Researcher: The target is a PadR family transcriptional regulator from Thermoprotei.

Target sequence: MSDTKALERLRKKLTIENLWLYIIKIMMDEAKPLKAYDLKVKLRERFEINPPAVTVYTVIYRMNREGLLVKRVVKEETFYEPTNKGIEAFKQGVLFIEETLAKLKI

Starting minibinder: GEEEKEKLVEKLIDKFSDDEIKTLRELFREIYNAGASSVEEMRKVIKKFMRENPVSPKVRKYLENLSDEQLKLLYKLYIN

Co-folded model of the target and the binder:
Amino acid sequence: MSDTKALERLRKKLTIENLWLYIIKIMMDEAKPLKAYDLKVKLRERFEINPPAVTVYTVIYRMNREGLLVKRVVKEETFYEPTNKGIEAFKQGVLFIEETLAKLKI
Amino acid sequence: GEEEKEKLVEKLIDKFSDDEIKTLRELFREIYNAGASSVEEMRKVIKKFMRENPVSPKVRKYLENLSDEQLKLLYKLYIN
Repeated sequence: MSDTKALERLRKKLTIENLWLYIIKIMMDEAKPLKAYDLKVKLRERFEINPPAVTVYTVIYRMNREGLLVKRVVKEETFYEPTNKGIEAFKQGVLFIEETLAKLKI
Repeated sequence: GEEEKEKLVEKLIDKFSDDEIKTLRELFREIYNAGASSVEEMRKVIKKFMRENPVSPKVRKYLENLSDEQLKLLYKLYIN
């Protein structure tokens, strides 16, 4: 069954347009530094979100510039960890979604 | 590899404006939609795109100077 345009926009807004939520969730669940490719694979495996590499790596780069992630270079490989700012933003984002859902429930 | 793709994304974002990044995304969407599977086919689509669309001088020069291997990597980056 095909979605309406409005529903498709909502699906994109909640997933691909806000990948940072899912990236931080993955990092918290794994509790260890992860490579960008690990994050791409886990987005697909855990959330069925499968954007192209350019989309994932752009989000990671922007998250780092915004202070939501930090880079760690180990043996010439780049790993990522969430910052306290990123974890707090994630918690506030989840609360916002929860509150919004509560208002919309029939 | 994937490290190479990650570094390429950083270079693109550092070099190009948001509008120029959008142009590259639109171009690679057209390459994919045209079914271009070889570098020669990709270059034909690129030439056509640059004739038919506003492309900044910086993006034009970048696309014109891509090696075959760089073009393949960009394609993989945008499609996979």

Modeller: Every structure and every change in binding here comes from computation, with nothing measured.

Researcher: Is binding better after E6D+D14Y on the binder, or not?

Modeller: Not. It's predicted to be far worse. In the starting design, our baseline, both residues sit in helix 1. Glu6 lies against target Ala36, Tyr57 and Tyr80 and hydrogen-bonds to Tyr80, while Asp14 hydrogen-bonds to target Tyr61. The variant has no reliable placement on the target. Shortening one side chain and enlarging the other may disrupt those bonds, but neither edit can be singled out.

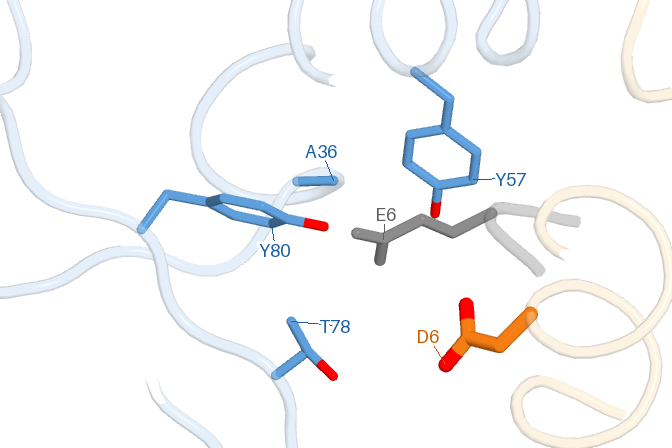
E6D with target Ala36, Tyr57, Thr78 and Tyr80, showing the old side chain in gray, the new in orange and target residues in blue. Throughout, dashed lines are the polar contacts of just the one model drawn; the text goes by what most predictions agree on, which may be fewer bonds.

Researcher: Evaluate E6W: better binder, worse binder, or equivalent?

Modeller: A far worse binder, as modelled. Again the binding arrangement is uncertain, so there are no new contacts to read. Tryptophan may be too bulky for the space glutamate occupies among target Ala36, Tyr57 and Tyr80.

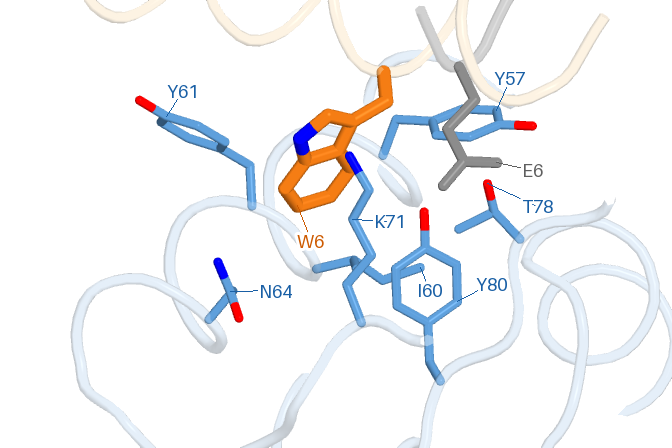
E6W with target residues including Tyr57, Ile60, Tyr61 and Tyr80.

Researcher: Does the K76D variant still hold onto the target as well as before?

Modeller: Yes, and it's predicted to hold even better, so it becomes the baseline. Neither lysine nor aspartate at this helix 5 position keeps contact with the target, and binder Asn80 loses its backbone hydrogen bond to target Ala53. The charge reversal might suit a target surface bearing lysines and arginines, but the contacts don't explain the gain.

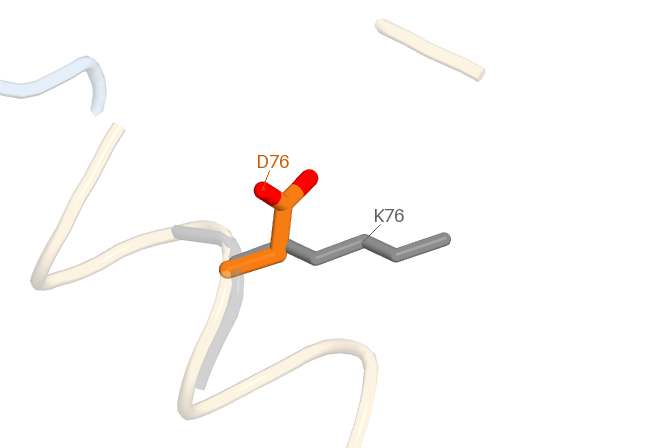
K76D, with no target residue near enough to draw.

Researcher: Is R25L something I'd regret ordering, binding-wise?

Modeller: Probably; predicted binding gets far worse. Binder Arg25, in helix 2, only grazes target Thr55, yet with leucine the binder can't be placed with any certainty. So faint a contact hardly accounts for that. Arginine may matter to the binder's own structure.

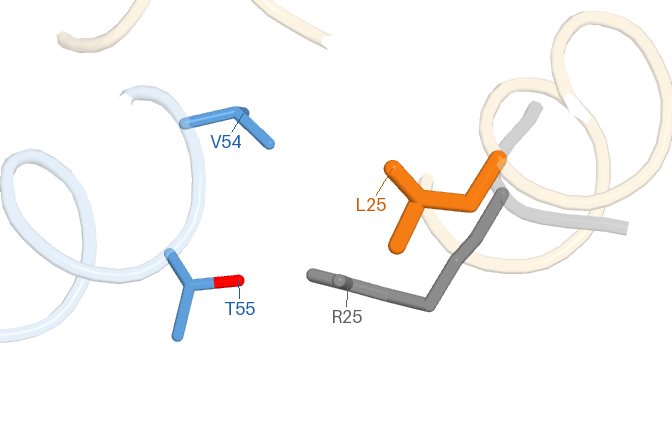
R25L with target Val54 and Thr55.

Researcher: True or false: compared with the baseline, E2D+L77F changes binding very little.

Modeller: False; computed binding deteriorates sharply. In binder helix 1, Asp2 keeps the hydrogen bond to target Tyr57 but loses glutamate's contact with target Tyr37. In helix 5, Phe77 keeps leucine's contacts with target Ala53 and Val54, backbone hydrogen bond included, and also reaches Tyr57. Binder Val9 trades target Val54 for Tyr61, and binder Glu6 gains a hydrogen bond to target Thr78. Either edit may shift how helix 1 sits, outweighing the added contacts.

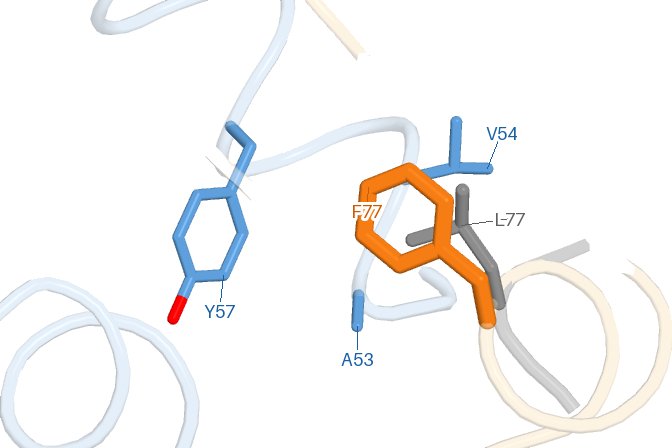
L77F with target Ala53, Val54 and Tyr57.

Researcher: Is binding better after E3K+K5R, or not?

Modeller: Not. The prediction is far worse. In helix 1, binder Glu3 only brushes target Glu76, Glu77 and Thr78, whereas Lys3 hydrogen-bonds to the Glu76 backbone. Binder Lys5 rests against target Tyr57, but Arg5 scarcely meets it, and binder Leu77 now leans on that ring. A positive charge beside glutamates looks attractive, so poorer packing at position 5 may be the cost, though this step doesn't separate the edits.

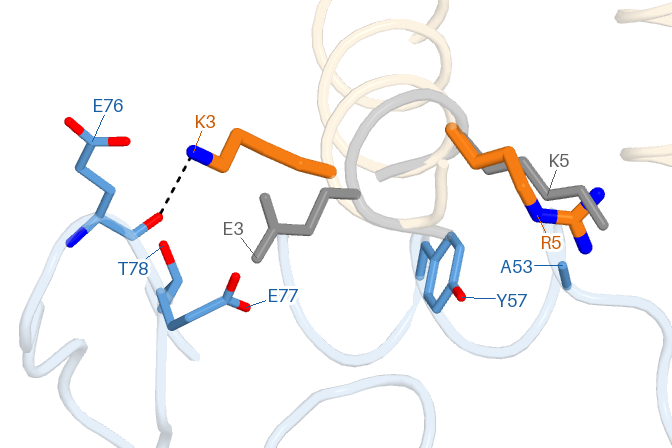
E3K+K5R with target Ala53, Tyr57, Glu76, Glu77 and Thr78.

Researcher: Evaluate E2Y+V9I: better, worse, or equivalent?

Modeller: Far worse, by prediction. In the baseline's helix 1, Glu2 contacts target Tyr37 and Tyr57, and Val9 nestles among target Val54, Tyr57 and Thr58. No dependable complex emerges for the variant. Both side chains grow, so crowding is plausible at either position.

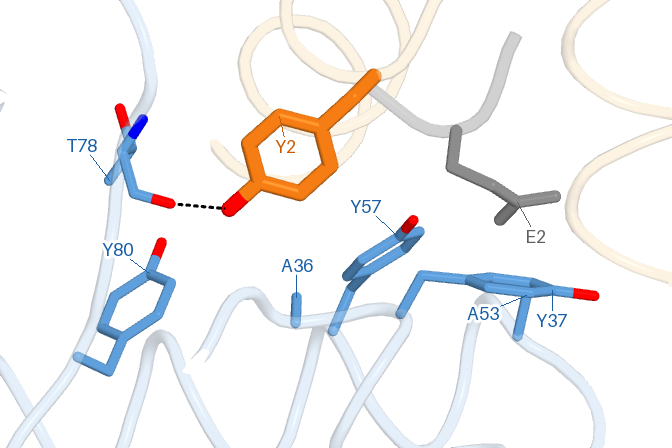
E2Y with target residues including Ala36, Tyr37 and Tyr57.

Researcher: Does the E2H+I21M+Y78F variant hold onto the target as well as the baseline does?

Modeller: Yes, and even better in the model, so all three edits carry forward. Binder His2 stays against target Tyr37 without glutamate's hydrogen bond to target Tyr57, and binder Lys5 also leaves Tyr57. In helix 2, Met21 lightly touches target Val54, where isoleucine had no lasting contact. In helix 5, Phe78 meets Val54 as tyrosine did. Histidine's ring may suit Tyr37, and nonpolar surroundings may suit Val54, but the credit belongs to the set.

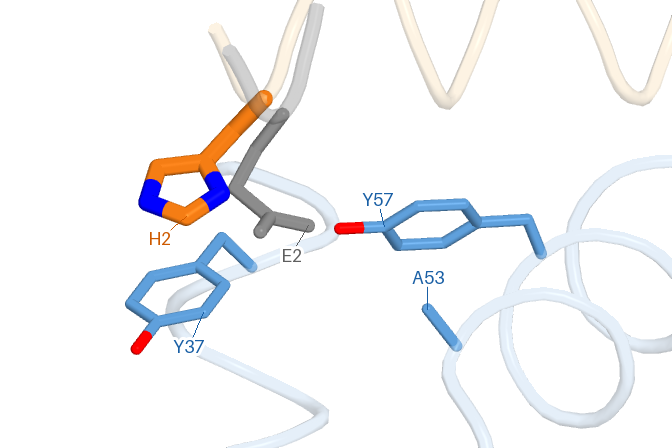
E2H with target Tyr37, Ala53 and Tyr57.

Researcher: Would I regret ordering S38T, binding-wise?

Modeller: Not really; predicted binding is about the same. Position 38 lies in a binder loop, where neither serine nor threonine engages the target, so the extra methyl group probably has little to act on. The baseline keeps serine.

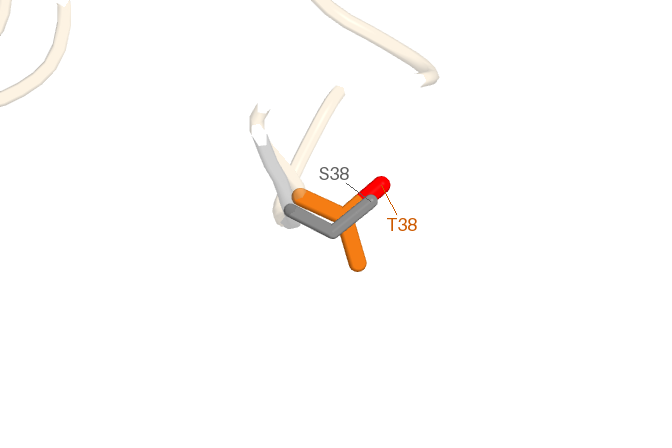
S38T, with no target residue close enough to show.

Researcher: True or false: E6I+V9I changes binding very little.

Modeller: False; modelled binding deteriorates. Binder Ile6 retains target Ala36 and Tyr57 but loses both the packing and the hydrogen bond with Tyr80. Binder Ile9 retains target Val54 and Tyr57 but loses Thr58. Binder Glu3 gains contacts with target Glu77 and Thr78, apparently without compensating. Isoleucine's shape may fit poorly at either helix 1 position.

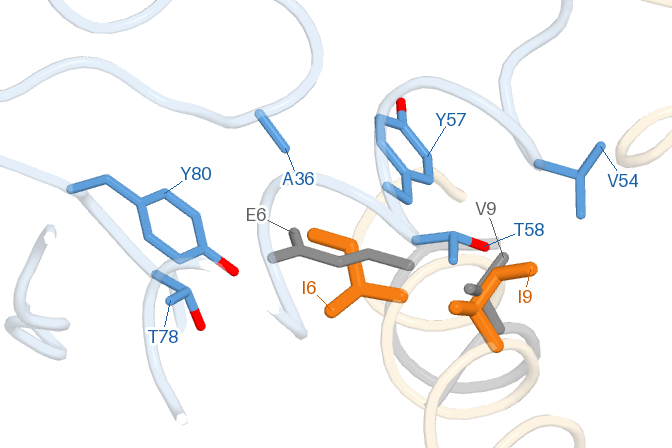
E6I+V9I with target Ala36, Val54, Tyr57, Thr58, Thr78 and Tyr80.

Researcher: Is binding better after E3R+I79L+N80S, or not?

Modeller: Not. It's expected to be worse. Binder Glu3 hydrogen-bonds to the backbone of target Thr78, while Arg3 bonds to that of target Glu76. Binder Lys5 regains target Tyr57, but binder Glu6 loses target Ala36. At the binder's tail, Leu79 still skims target Pro52, and Ser80 keeps the backbone hydrogen bond to target Lys40. The contact changes point toward helix 1, without isolating E3R.

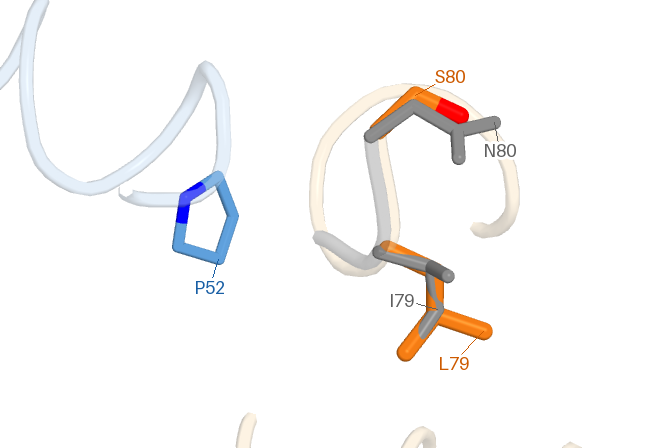
I79L+N80S with target Pro52.

Researcher: Evaluate V9A+F78A: better binder, worse binder, or equivalent?

Modeller: A worse binder, as computed. Binder Ala9 keeps target Tyr57 but no longer reaches Val54 or Thr58. Binder Ala78 only grazes target Pro52 and Val54, where phenylalanine sat against Val54. Binder Glu3 also loses its bond to the target Thr78 backbone. The alanines probably leave the nonpolar surface around Val54 poorly covered.

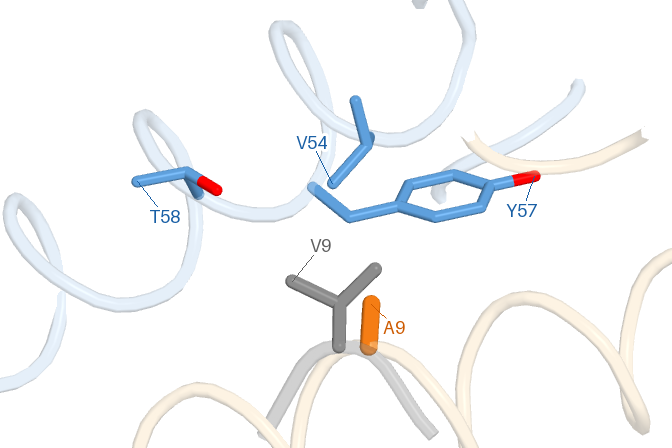
V9A with target Val54, Tyr57 and Thr58.

Researcher: Does the I13L+D14S variant still hold on as well as before?

Modeller: Yes, about as well in the prediction, and the baseline stays. In helix 1, Leu13 covers target Thr58 and Tyr61 as isoleucine did, while Ser14 gives up aspartate's hydrogen bond to Tyr61. Binder Val9 loses target Thr58, and binder Glu3 loses its bond to the target Thr78 backbone. This suggests that position 13 accepts another aliphatic side chain and that the Asp14 bond is dispensable here.

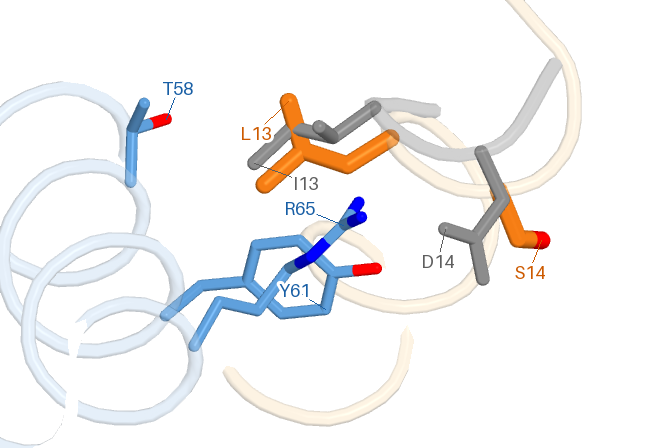
I13L+D14S with target Thr58, Tyr61 and Arg65.

Researcher: Is V39A something I'd regret ordering?

Modeller: Not really; computed binding is essentially unchanged. Neither valine nor alanine at this helix 3 position makes sustained contact with the target. The bond from binder Glu3 to the target Thr78 backbone disappears again, suggesting it contributes little. The baseline keeps valine.

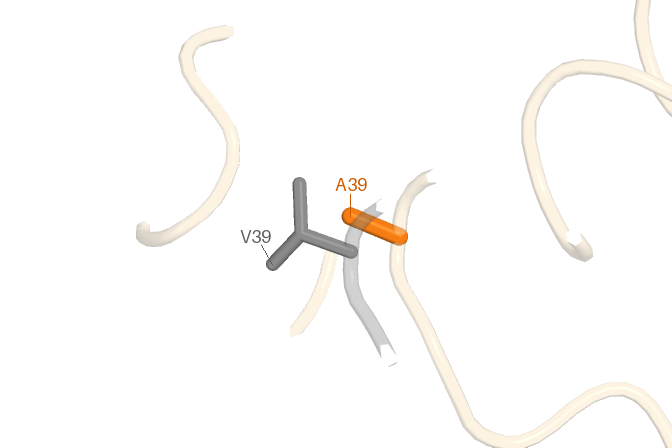
V39A, with no target residue within drawing range.

Researcher: True or false: compared with the baseline, E6F changes binding very little.

Modeller: False; predicted binding deteriorates. Binder Phe6 keeps target Ala36, Tyr57 and Tyr80 and adds Ile60, but cannot hydrogen-bond to Tyr80. Binder Glu3 gains a hydrogen bond to target Thr78, while binder Val9 loses target Thr58. The rigid ring may nudge helix 1 out of its preferred fit, even while touching more of the target.

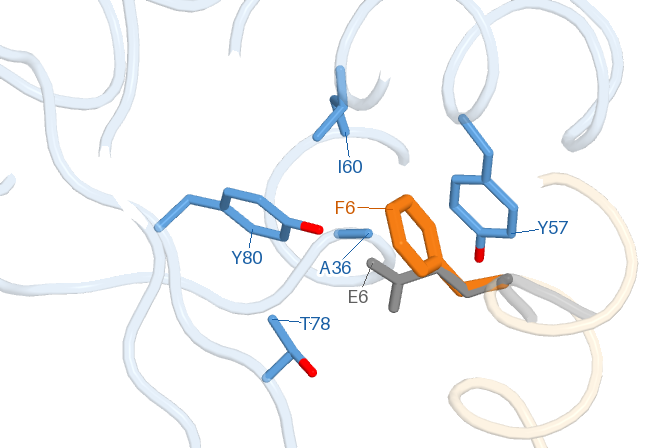
E6F with target Ala36, Tyr57, Ile60, Thr78 and Tyr80.

Researcher: Is binding better after E6L+I13V, or not?

Modeller: Better, yes, according to the prediction, and this becomes the baseline. Binder Leu6 gives up the hydrogen bond to target Tyr80 but fits against Ala36, Tyr57, Tyr80 and now Thr78. Binder Val13 keeps target Thr58 and Tyr61. Binder Glu3 gains contact with target Glu77 and a hydrogen bond to Thr78, and binder Asp14 settles against target Tyr61. Leucine may match this tyrosine-lined site better than isoleucine or an aromatic ring does, though the smaller Val13 could also help the helix seat.

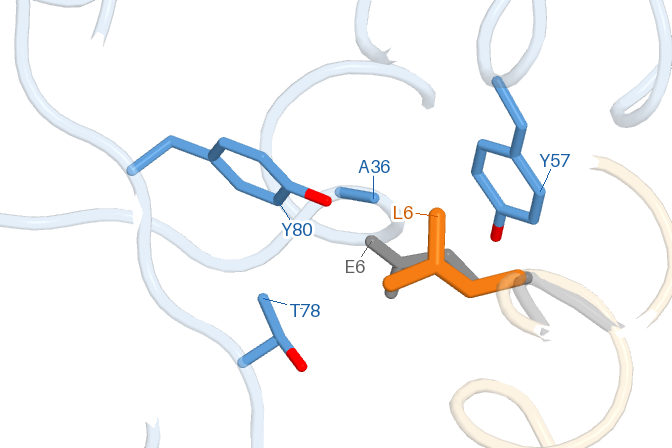
E6L with target Ala36, Tyr57, Thr78 and Tyr80.

Researcher: Evaluate H2K+E10R: better, worse, or equivalent?

Modeller: Worse, as modelled, so neither edit is kept. In helix 1, Lys2 preserves histidine's contact with target Tyr37, and Arg10 preserves glutamate's with target Tyr61. Binder Lys5 also regains target Tyr57. However, the salt bridge from Glu10 to target Lys71 gives way to neighbouring positive charges. That repulsion is the likeliest cause, although H2K may contribute.

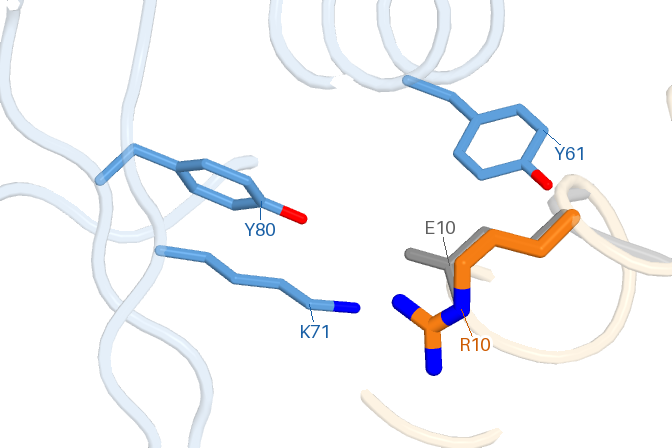
E10R with target Tyr61, Lys71 and Tyr80.

Researcher: Which design comes out best overall?

Modeller: The one carrying E2H+E6L+I13V+I21M+K76D+Y78F. It is predicted to bind far better than the starting design, and its interface is modelled with confidence.

Final sequence: GHEEKLKLVEKLVDKFSDDEMKTLRELFREIYNAGASSVEEMRKVIKKFMRENPVSPKVRKYLENLSDEQLKLLYDLFIN

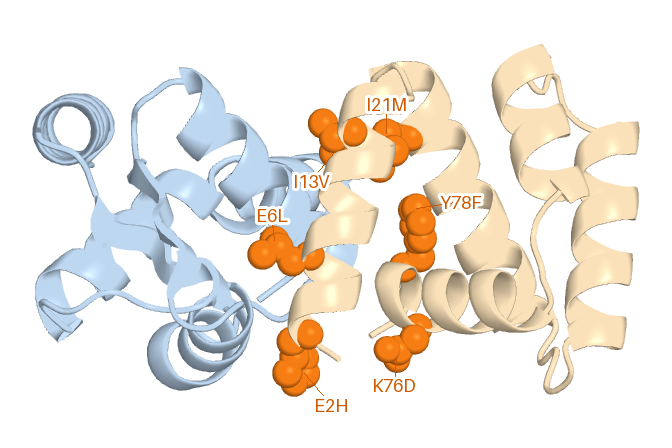
The whole final complex, with the target in pale blue, the binder in pale orange and side chains that differ from the start as orange spheres.

Researcher: What does this target want from a binder?

Modeller: The predictions favor medium-sized aliphatic side chains along helix 1: Leu6 among target Ala36, Tyr57, Thr78 and Tyr80, Val9 against target Val54, Tyr57 and Thr58, and Val13 or a similar residue over target Thr58 and Tyr61. Binder His2 lies against target Tyr37. From helix 5, nonpolar Leu77 and Phe78 cover target Val54, and the backbones of binder Leu77 and Asn80 hydrogen-bond to target Val54 and Lys40, respectively.

Around that core, they favor acidic binder residues. Glu10, Asp14 and Asp18 pair with target Lys71, Arg65 and Arg62, respectively, Glu3 hydrogen-bonds to target Thr78, and Asp76 helps without steady contact.

They disfavor tryptophan or phenylalanine at binder position 6 and leucine in place of Arg25. With less certainty, because these edits come in combinations, they also argue against positive charge at binder positions 3 and 10, resizing Val9, shortening position 6 to aspartate and trimming Phe78 to alanine.